# Shaping a minibinder against an ArnR1-like winged helix-turn-helix protein

Target, a protein from Metallosphaera tengchongensis (possibly one domain of it): MGQQKRNDIEIKVKLLESCKEGIKRTRLMYLSNLSYRTFCKYVDFLIDSGFITYEEKEYRITKKGQQYLRSAKEYLELKEKLKKLREEVS

Starting binder, 76 residues: DPKRRLIRTIIDILIDIADRIIDRITDDFARYLERRGGLSRRERHRLVDELEFELINQFVAEIGEVERFLKRLLFN

Co-folded model of the target and the binder:
């Protein structure tokens, strides 16, 4: 449950970062390192949520997607900061 | 050192709970929307992701404040 949501956020971040300057489907799937079925699931979710668009055979991040990407990266970075602090007090 | 042990415990709880709360709330909301009916898959996905987005923003704010507080406790 918690591990699943963590993985989901990380996958979304990786996909959104790859879509910053437009990217064709085959290359995005390759960079994602996901199975075809899993890739399609996440891309459909990102399109449905308005985080990316698919136009002229390219996926492109939207302004809404960029806002999510920034927040999600901050969340992941903050968890990493806590892990480092935890090691410092060990 | 009891203070260091307390800080480690708080961090362990915080990391574990943040992901679980986000997962639990978004999953329960998704199930509620499916049971309620009346929305397309696209609309349900959008609402679930908007809730997740808001939860992420809230946790970034709150965990950031807790991290700063823990550093003050540790380093005075």
């Amino acid at each position: 449950m918690g591990q699943q949501k963590r993985n989901d956020i990380e996958i979304k971040v990786k996909l959104l970062e790859s879509c910053k300057e437009g990217i064709k489907r085959t290359r995005l799937m390759y960079l994602s390192n996901l199975s075809y079925r899993t890739f399609c699931k996440y891309v459909d979710f990102l399109i449905d949520s308005g985080f990316i668009t698919y136009e002229e055979k390219e996926y492109r991040i939207t302004k809404k997607g960029q806002q999510y990407l920034r927040s999600a990266k901050e969340y992941l970075e903050l968890k990493e900061k806590l892990k480092k602090l935890r090691e410092e007090v060990s | 050192d009891p203070k260091r042990r307390l800080i480690r415990t708080i961090i362990d709880i915080l990391i574990d709970i943040a992901d679980r709360i986000i997962d639990r709330i978004t999953d329960d909301f998704a199930r509620y929307l499916e049971r309620r009916g009346g929305l397309s898959r696209r609309e349900r996905h959008r609402l679930v992701d908007e809730l997740e987005f808001e939860l992420i923003n809230q946790f970034v704010a709150e965990i950031g404040e807790v991290e700063r507080f823990l550093k003050r406790l540790l380093f005075n």

The site is mostly helical. The target offers nonpolar surface at I9, F45, Y68, Y75, L78, L82, L85 and V89, interspersed with charged residues such as K12, D48, E74, K79 and R86. Two binder helices lie against it.

All structures and binding outcomes here are computer predictions from a modelled interface score, not measurements. Each step changes the baseline, the best design so far, and is compared with it.

## The first helix and its neighbors

What does D12I/I15L do? Binder D12 forms a salt bridge with target R86, and binder I15 rests on target L82.

Result: The calculation strongly disfavors the pair and finds no reliable pose. Losing the charge pair or reshaping the nonpolar contact could be responsible.

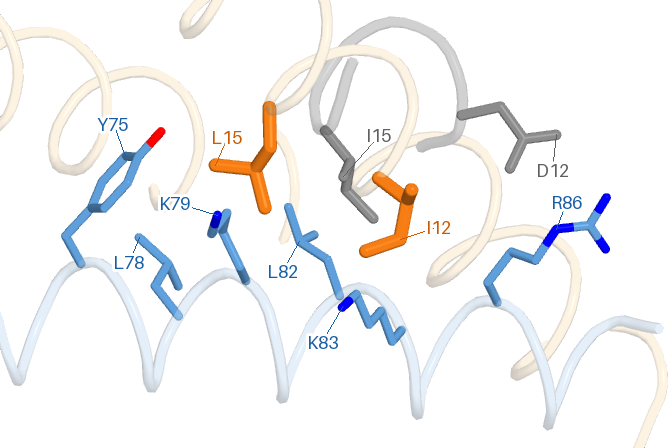
D12I/I15L overlaid on the earlier pose near target L82 and R86, with old side chains gray, new ones orange and target residues blue. In every panel, a dashed line is a polar contact in that particular model; the text follows the consensus of the predictions, so the two can differ.

How does I11L/D19Q fare? Binder I11 lies against target L82, L85 and R86. Binder D19 hydrogen-bonds to target Y75 and pairs with target K79.

Result: This step is far inferior by the score, with no dependable placement. Leucine branches differently and glutamine lacks the charge, so either may spoil the fit.

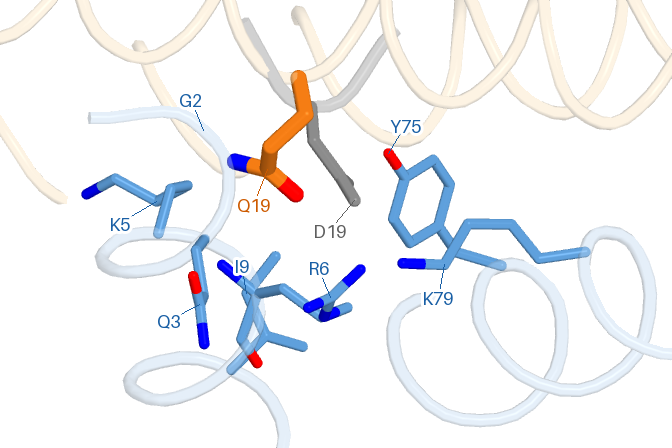
D19Q overlaid on the earlier pose near target Y75 and K79.

What follows from R20L/I56F? Binder R20 only grazes target G2, while binder I56 sits among target I9, Y68, S71 and Y75.

Result: It is disfavored by the calculation. L20 makes no lasting contact. F56 keeps the old partners and adds target A72, but binder A18 leaves target Y75, suggesting that the ring shifts the surrounding packing.

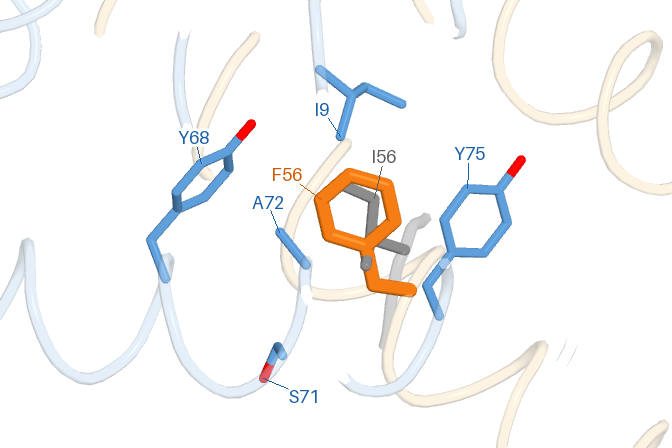
I56F among target I9, Y68, S71, A72 and Y75.

What happens with D12S alone, which removes the charge paired with target R86?

Result: The score is essentially unchanged, and the baseline stays. Serine hardly reaches target R86, so the salt bridge appears dispensable. Its loss alone probably does not explain D12I/I15L.

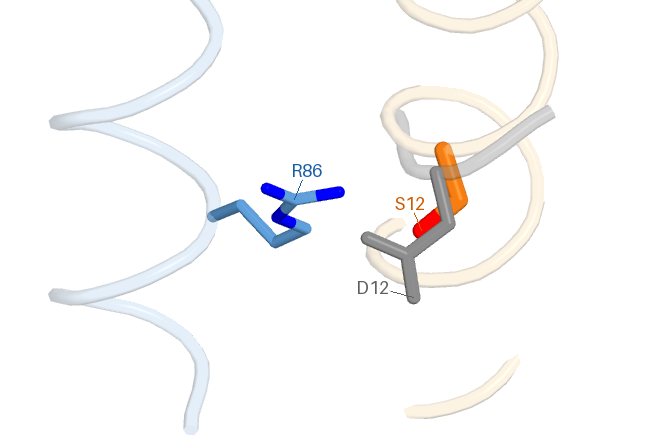
D12S beside target R86.

How about R8E/I63T? Binder R8 lies along target R86, V89 and S90 and hydrogen-bonds to the V89 backbone. Binder I63 covers target L78 and L82.

Result: The pair is heavily disfavored, and the model cannot place it with confidence. Glutamate might complement target R86 but cannot donate arginine's hydrogen bond, while threonine offers the leucines less nonpolar surface.

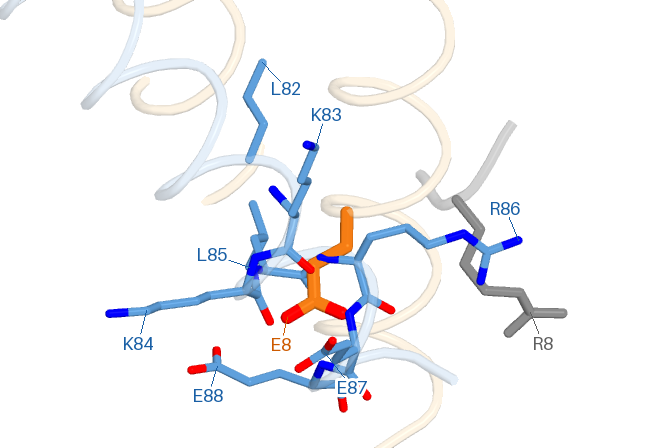
R8E overlaid on the earlier pose near target L85, R86 and E88.

## Polar residues of the second helix

What comes of D49W/E52Y? Binder D49 pairs with target K12, hydrogen-bonds to S49 and touches F45 and F51. Binder E52 pairs with target K5 and K12 and hydrogen-bonds to Y68.

Result: By the score, it is much inferior. W49 spreads over the old partners and target Y68, while Y52 contacts target I9. Added ring packing apparently fails to make up for crowding or lost polar bonds.

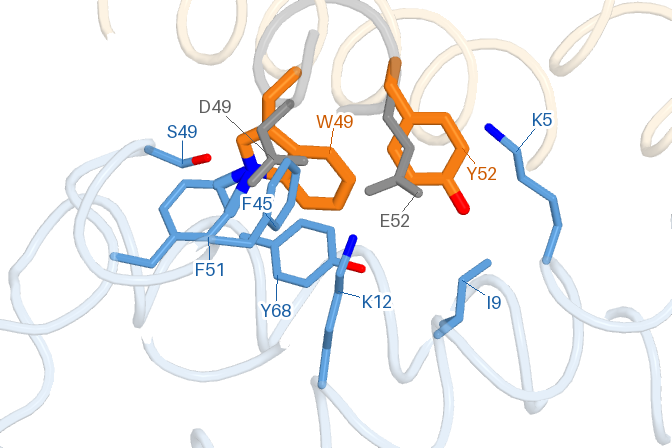
D49W/E52Y near target I9, K12, F45, F51 and Y68.

And L14M/D49R? Binder L14 rests on target L82, and D49 again starts out paired with target K12.

Result: The calculation disfavors this by a wide margin. M14 nearly loses target L82. R49 approaches target K64, which loses its salt bridge to binder E50. Repulsion between positive charges plausibly contributes, as may the looser packing.

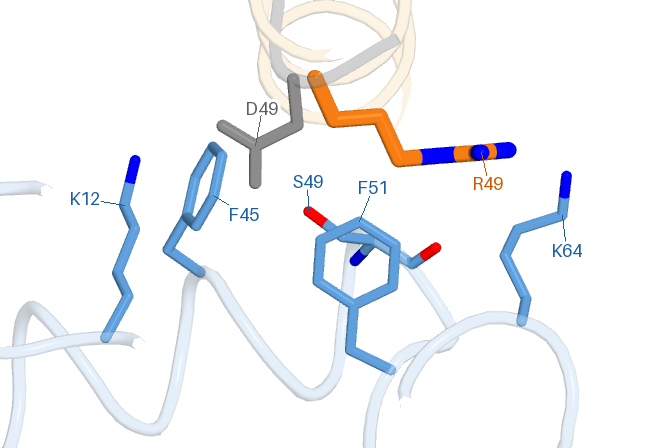
D49R near target K12, S49, F51 and K64.

Does R42N/N57Q matter? Binder R42 leans on target D48, and binder N57 hydrogen-bonds to target S71.

Result: The score stays about level, and neither change is kept. N42 still meets target D48, while Q57 loses the bond to target S71, which therefore seems to count for little.

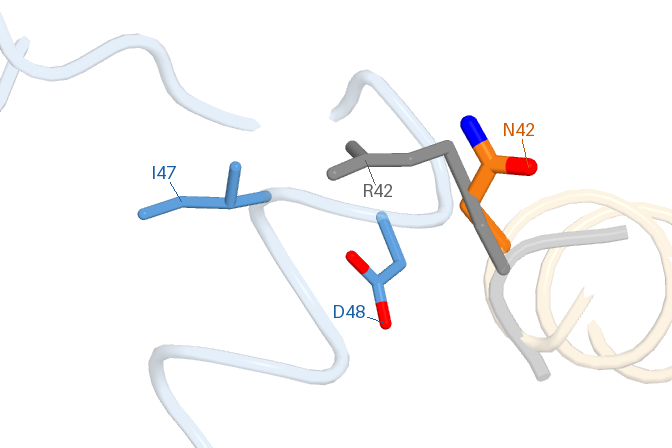
R42N beside target I47 and D48.

## The long target helix and the acidic edge

What does I7V/V60I bring? Binder I7 just brushes target V89, and binder V60 contacts target E74 and Y75.

Result: The pair is favored by the calculation and becomes the baseline. V7 remains marginal, whereas I60 also reaches target S71 and L78. Its extra carbon probably fills spare room, though that change is not tested alone.

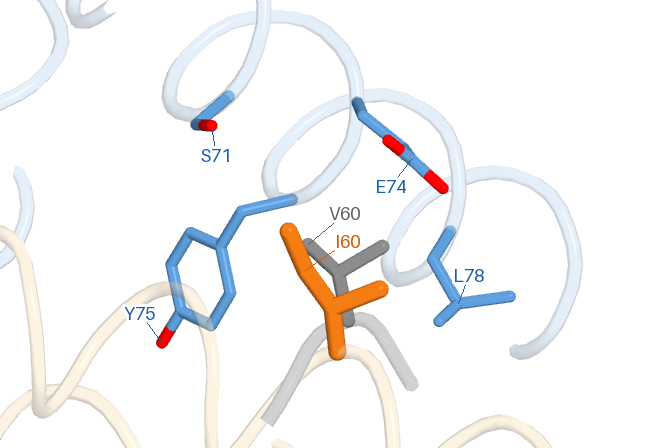
V60I against target S71, E74, Y75 and L78.

What is the effect of R41M? In this baseline, binder R41 forms a salt bridge with target D48.

Result: The calculation sees little difference, so arginine stays. Methionine scarcely meets target D48, implying that this charge pair adds little.

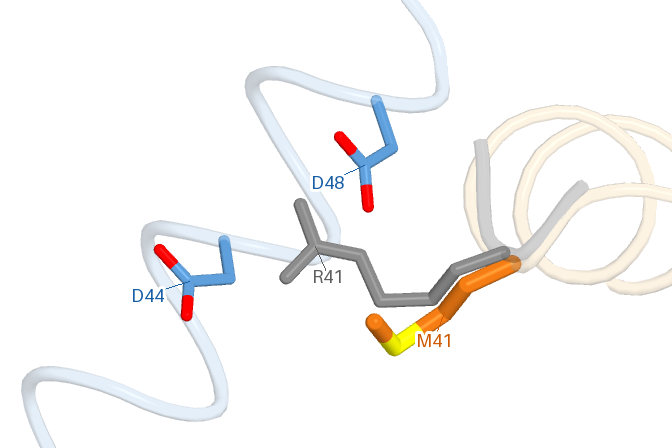
R41M near target D44 and D48.

How does H45W/E50W compare? Binder H45 touches target F45 and hydrogen-bonds to D48 and S49. Binder E50 pairs with target K64.

Result: It is inferior by the score. W45 retains only target F45, and W50 finds no stable partner. The rings seem to give up polar bonds without gaining useful packing.

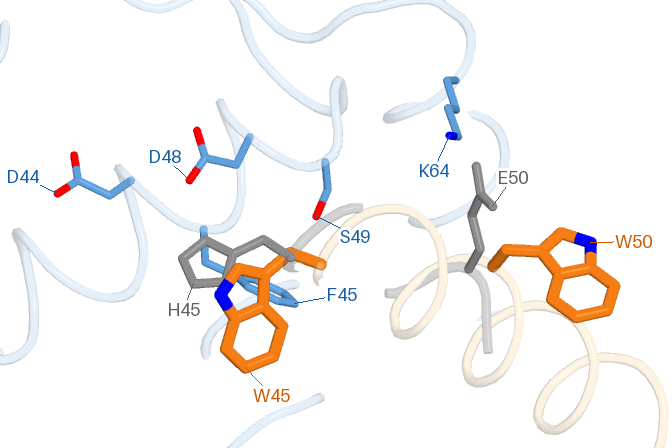
H45W/E50W near target F45, D48, S49 and K64.

Where does R4L/I15F lead? Binder R4 touches target V89 and hydrogen-bonds to the E88 backbone. Binder I15 now contacts target L82 and K83.

Result: This step is sharply disfavored and yields no trustworthy pose. Both replacements of I15 share that fate, hinting at a tight fit there, although each comes with another change.

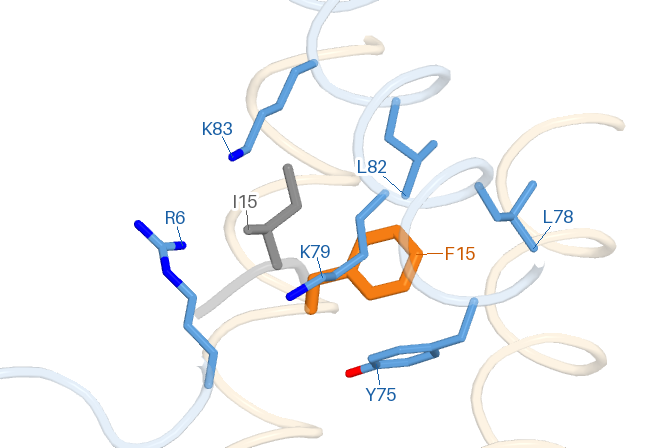
I15F overlaid on the earlier pose near target K79, L82 and K83.

What about G64R? Binder G64, with no side chain, makes only faint contact with target L78.

Result: The change is superior by the score and joins the baseline. Arginine forms a salt bridge with target E74 and lies against L78, and it also suits a helix better than glycine. All of these may help. The gain comes despite binder R4 losing its bond to target E88.

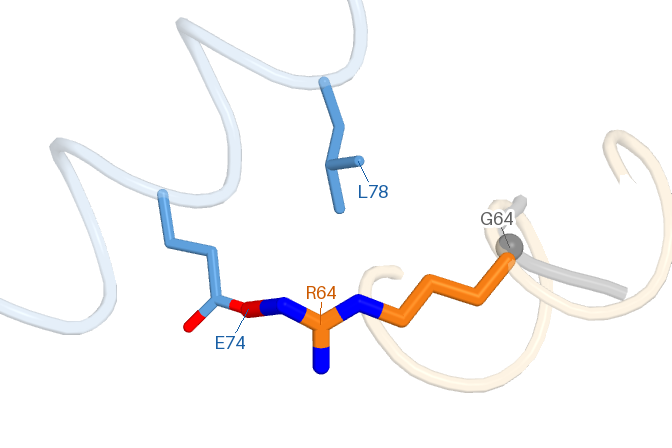
G64R beside target E74 and L78.

## Around the target's aromatic residues

What does D49T/F53S produce? Binder D49 still pairs with target K12, and binder F53 lies across target Q67, Y68 and S71.

Result: The score hardly moves, and the pair is not adopted. T49 keeps target S49 and F51 without the salt bridge, and S53 barely reaches target Y68. Either the losses are cheap or one change offsets the other.

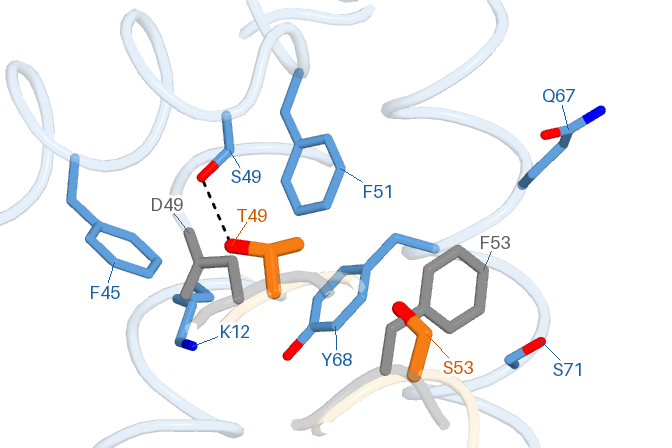
D49T/F53S near target K12, S49, F51 and Y68.

How does I22P/L70D play out? Binder I22 rests on target Y75, while binder L70 skims target L85.

Result: The calculation disfavors it. P22 makes only fleeting contacts, D70 has no steady partner, and binder D19 loses a hydrogen bond to target Y75. Proline may distort the helix, and aspartate is a poor substitute for a nonpolar side chain.

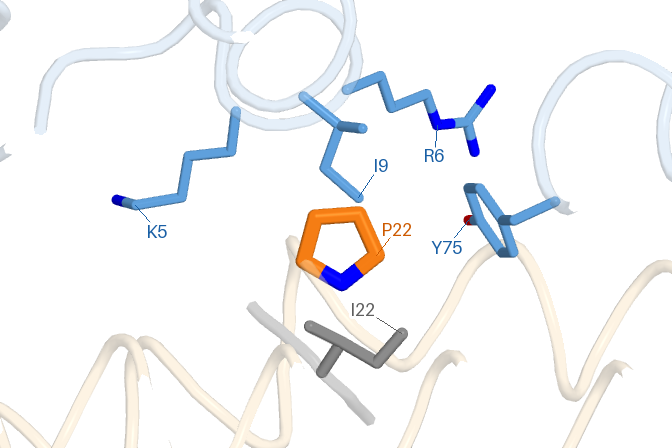
I22P near target K5, I9 and Y75.

What happens with R46K/I56L? Binder R46 hovers near target D48, S49 and K64, and binder I56 is nestled among target I9, Y68, S71 and Y75.

Result: The variant is inferior by the score. K46 stays peripheral, while L56 gains target A72 but loses I9 and S71. Taken with I56F, this suggests that isoleucine's shape matters, although neither replacement is isolated.

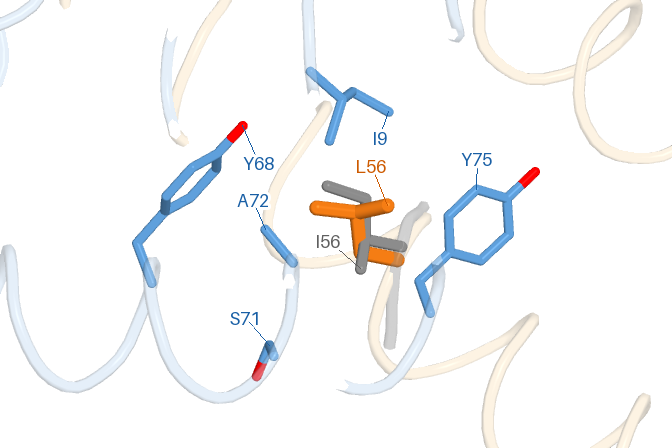
I56L among target I9, Y68, S71, A72 and Y75.

What does D23E/D49A do? Binder D23 now barely meets target K5 and R6. Binder D49 bonds to target K12 and S49 beside F45 and F51.

Result: The pair is favored by the calculation and is carried forward. E23 remains marginal, and A49 gives up the polar bonds but keeps both target phenylalanines. A small, helix-friendly residue may suit this spot, consistent with threonine being tolerated and the bulky variants faring badly. D23E could share the credit.

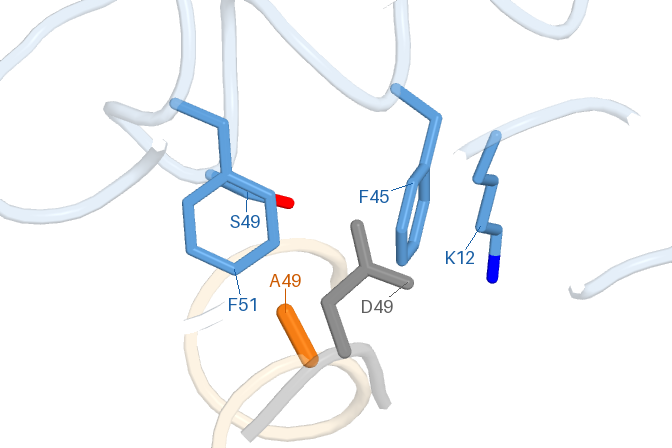
D49A near target K12, F45, S49 and F51.

## What the target wants from a binder

The best design carries I7V/D23E/D49A/V60I/G64R. It is far superior to the start by the score, with a confidently predicted interface.

Final binder: DPKRRLVRTIIDILIDIADRIIERITDDFARYLERRGGLSRRERHRLVAELEFELINQFIAEIREVERFLKRLLFN

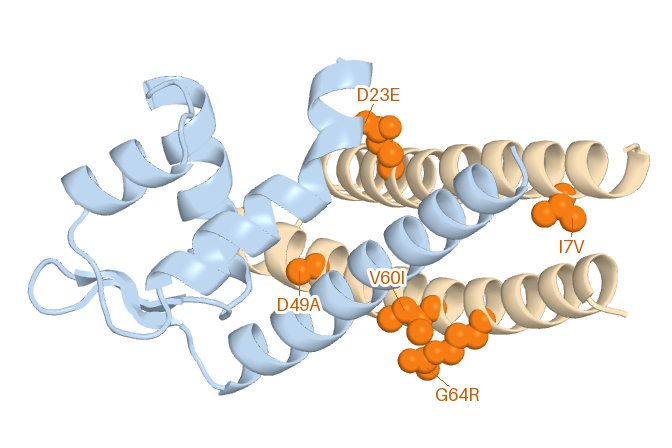
The final complex, with the target pale blue, the binder pale orange and side chains that differ from the start as orange spheres.

The predictions favor close-fitting aliphatic side chains along the target's long helix: binder I11, L14 and I15 around target L82, and binder I56, I60 and I63 around target Y75. They favor arginine at binder position 64, reaching target E74 and L78, and probably a small residue at 49, facing target F45 and F51.

Binder R8, D19, H45, E50 and E52 supply polar contacts that seem worth keeping, though the evidence comes only from paired changes. The salt bridges of binder D12 and R41 and the hydrogen bond of binder N57 look optional.

The calculation argues against reshaping binder I15 or I56, placing bulk or positive charge at 49, trading polar contacts for large rings, and putting proline in the first helix.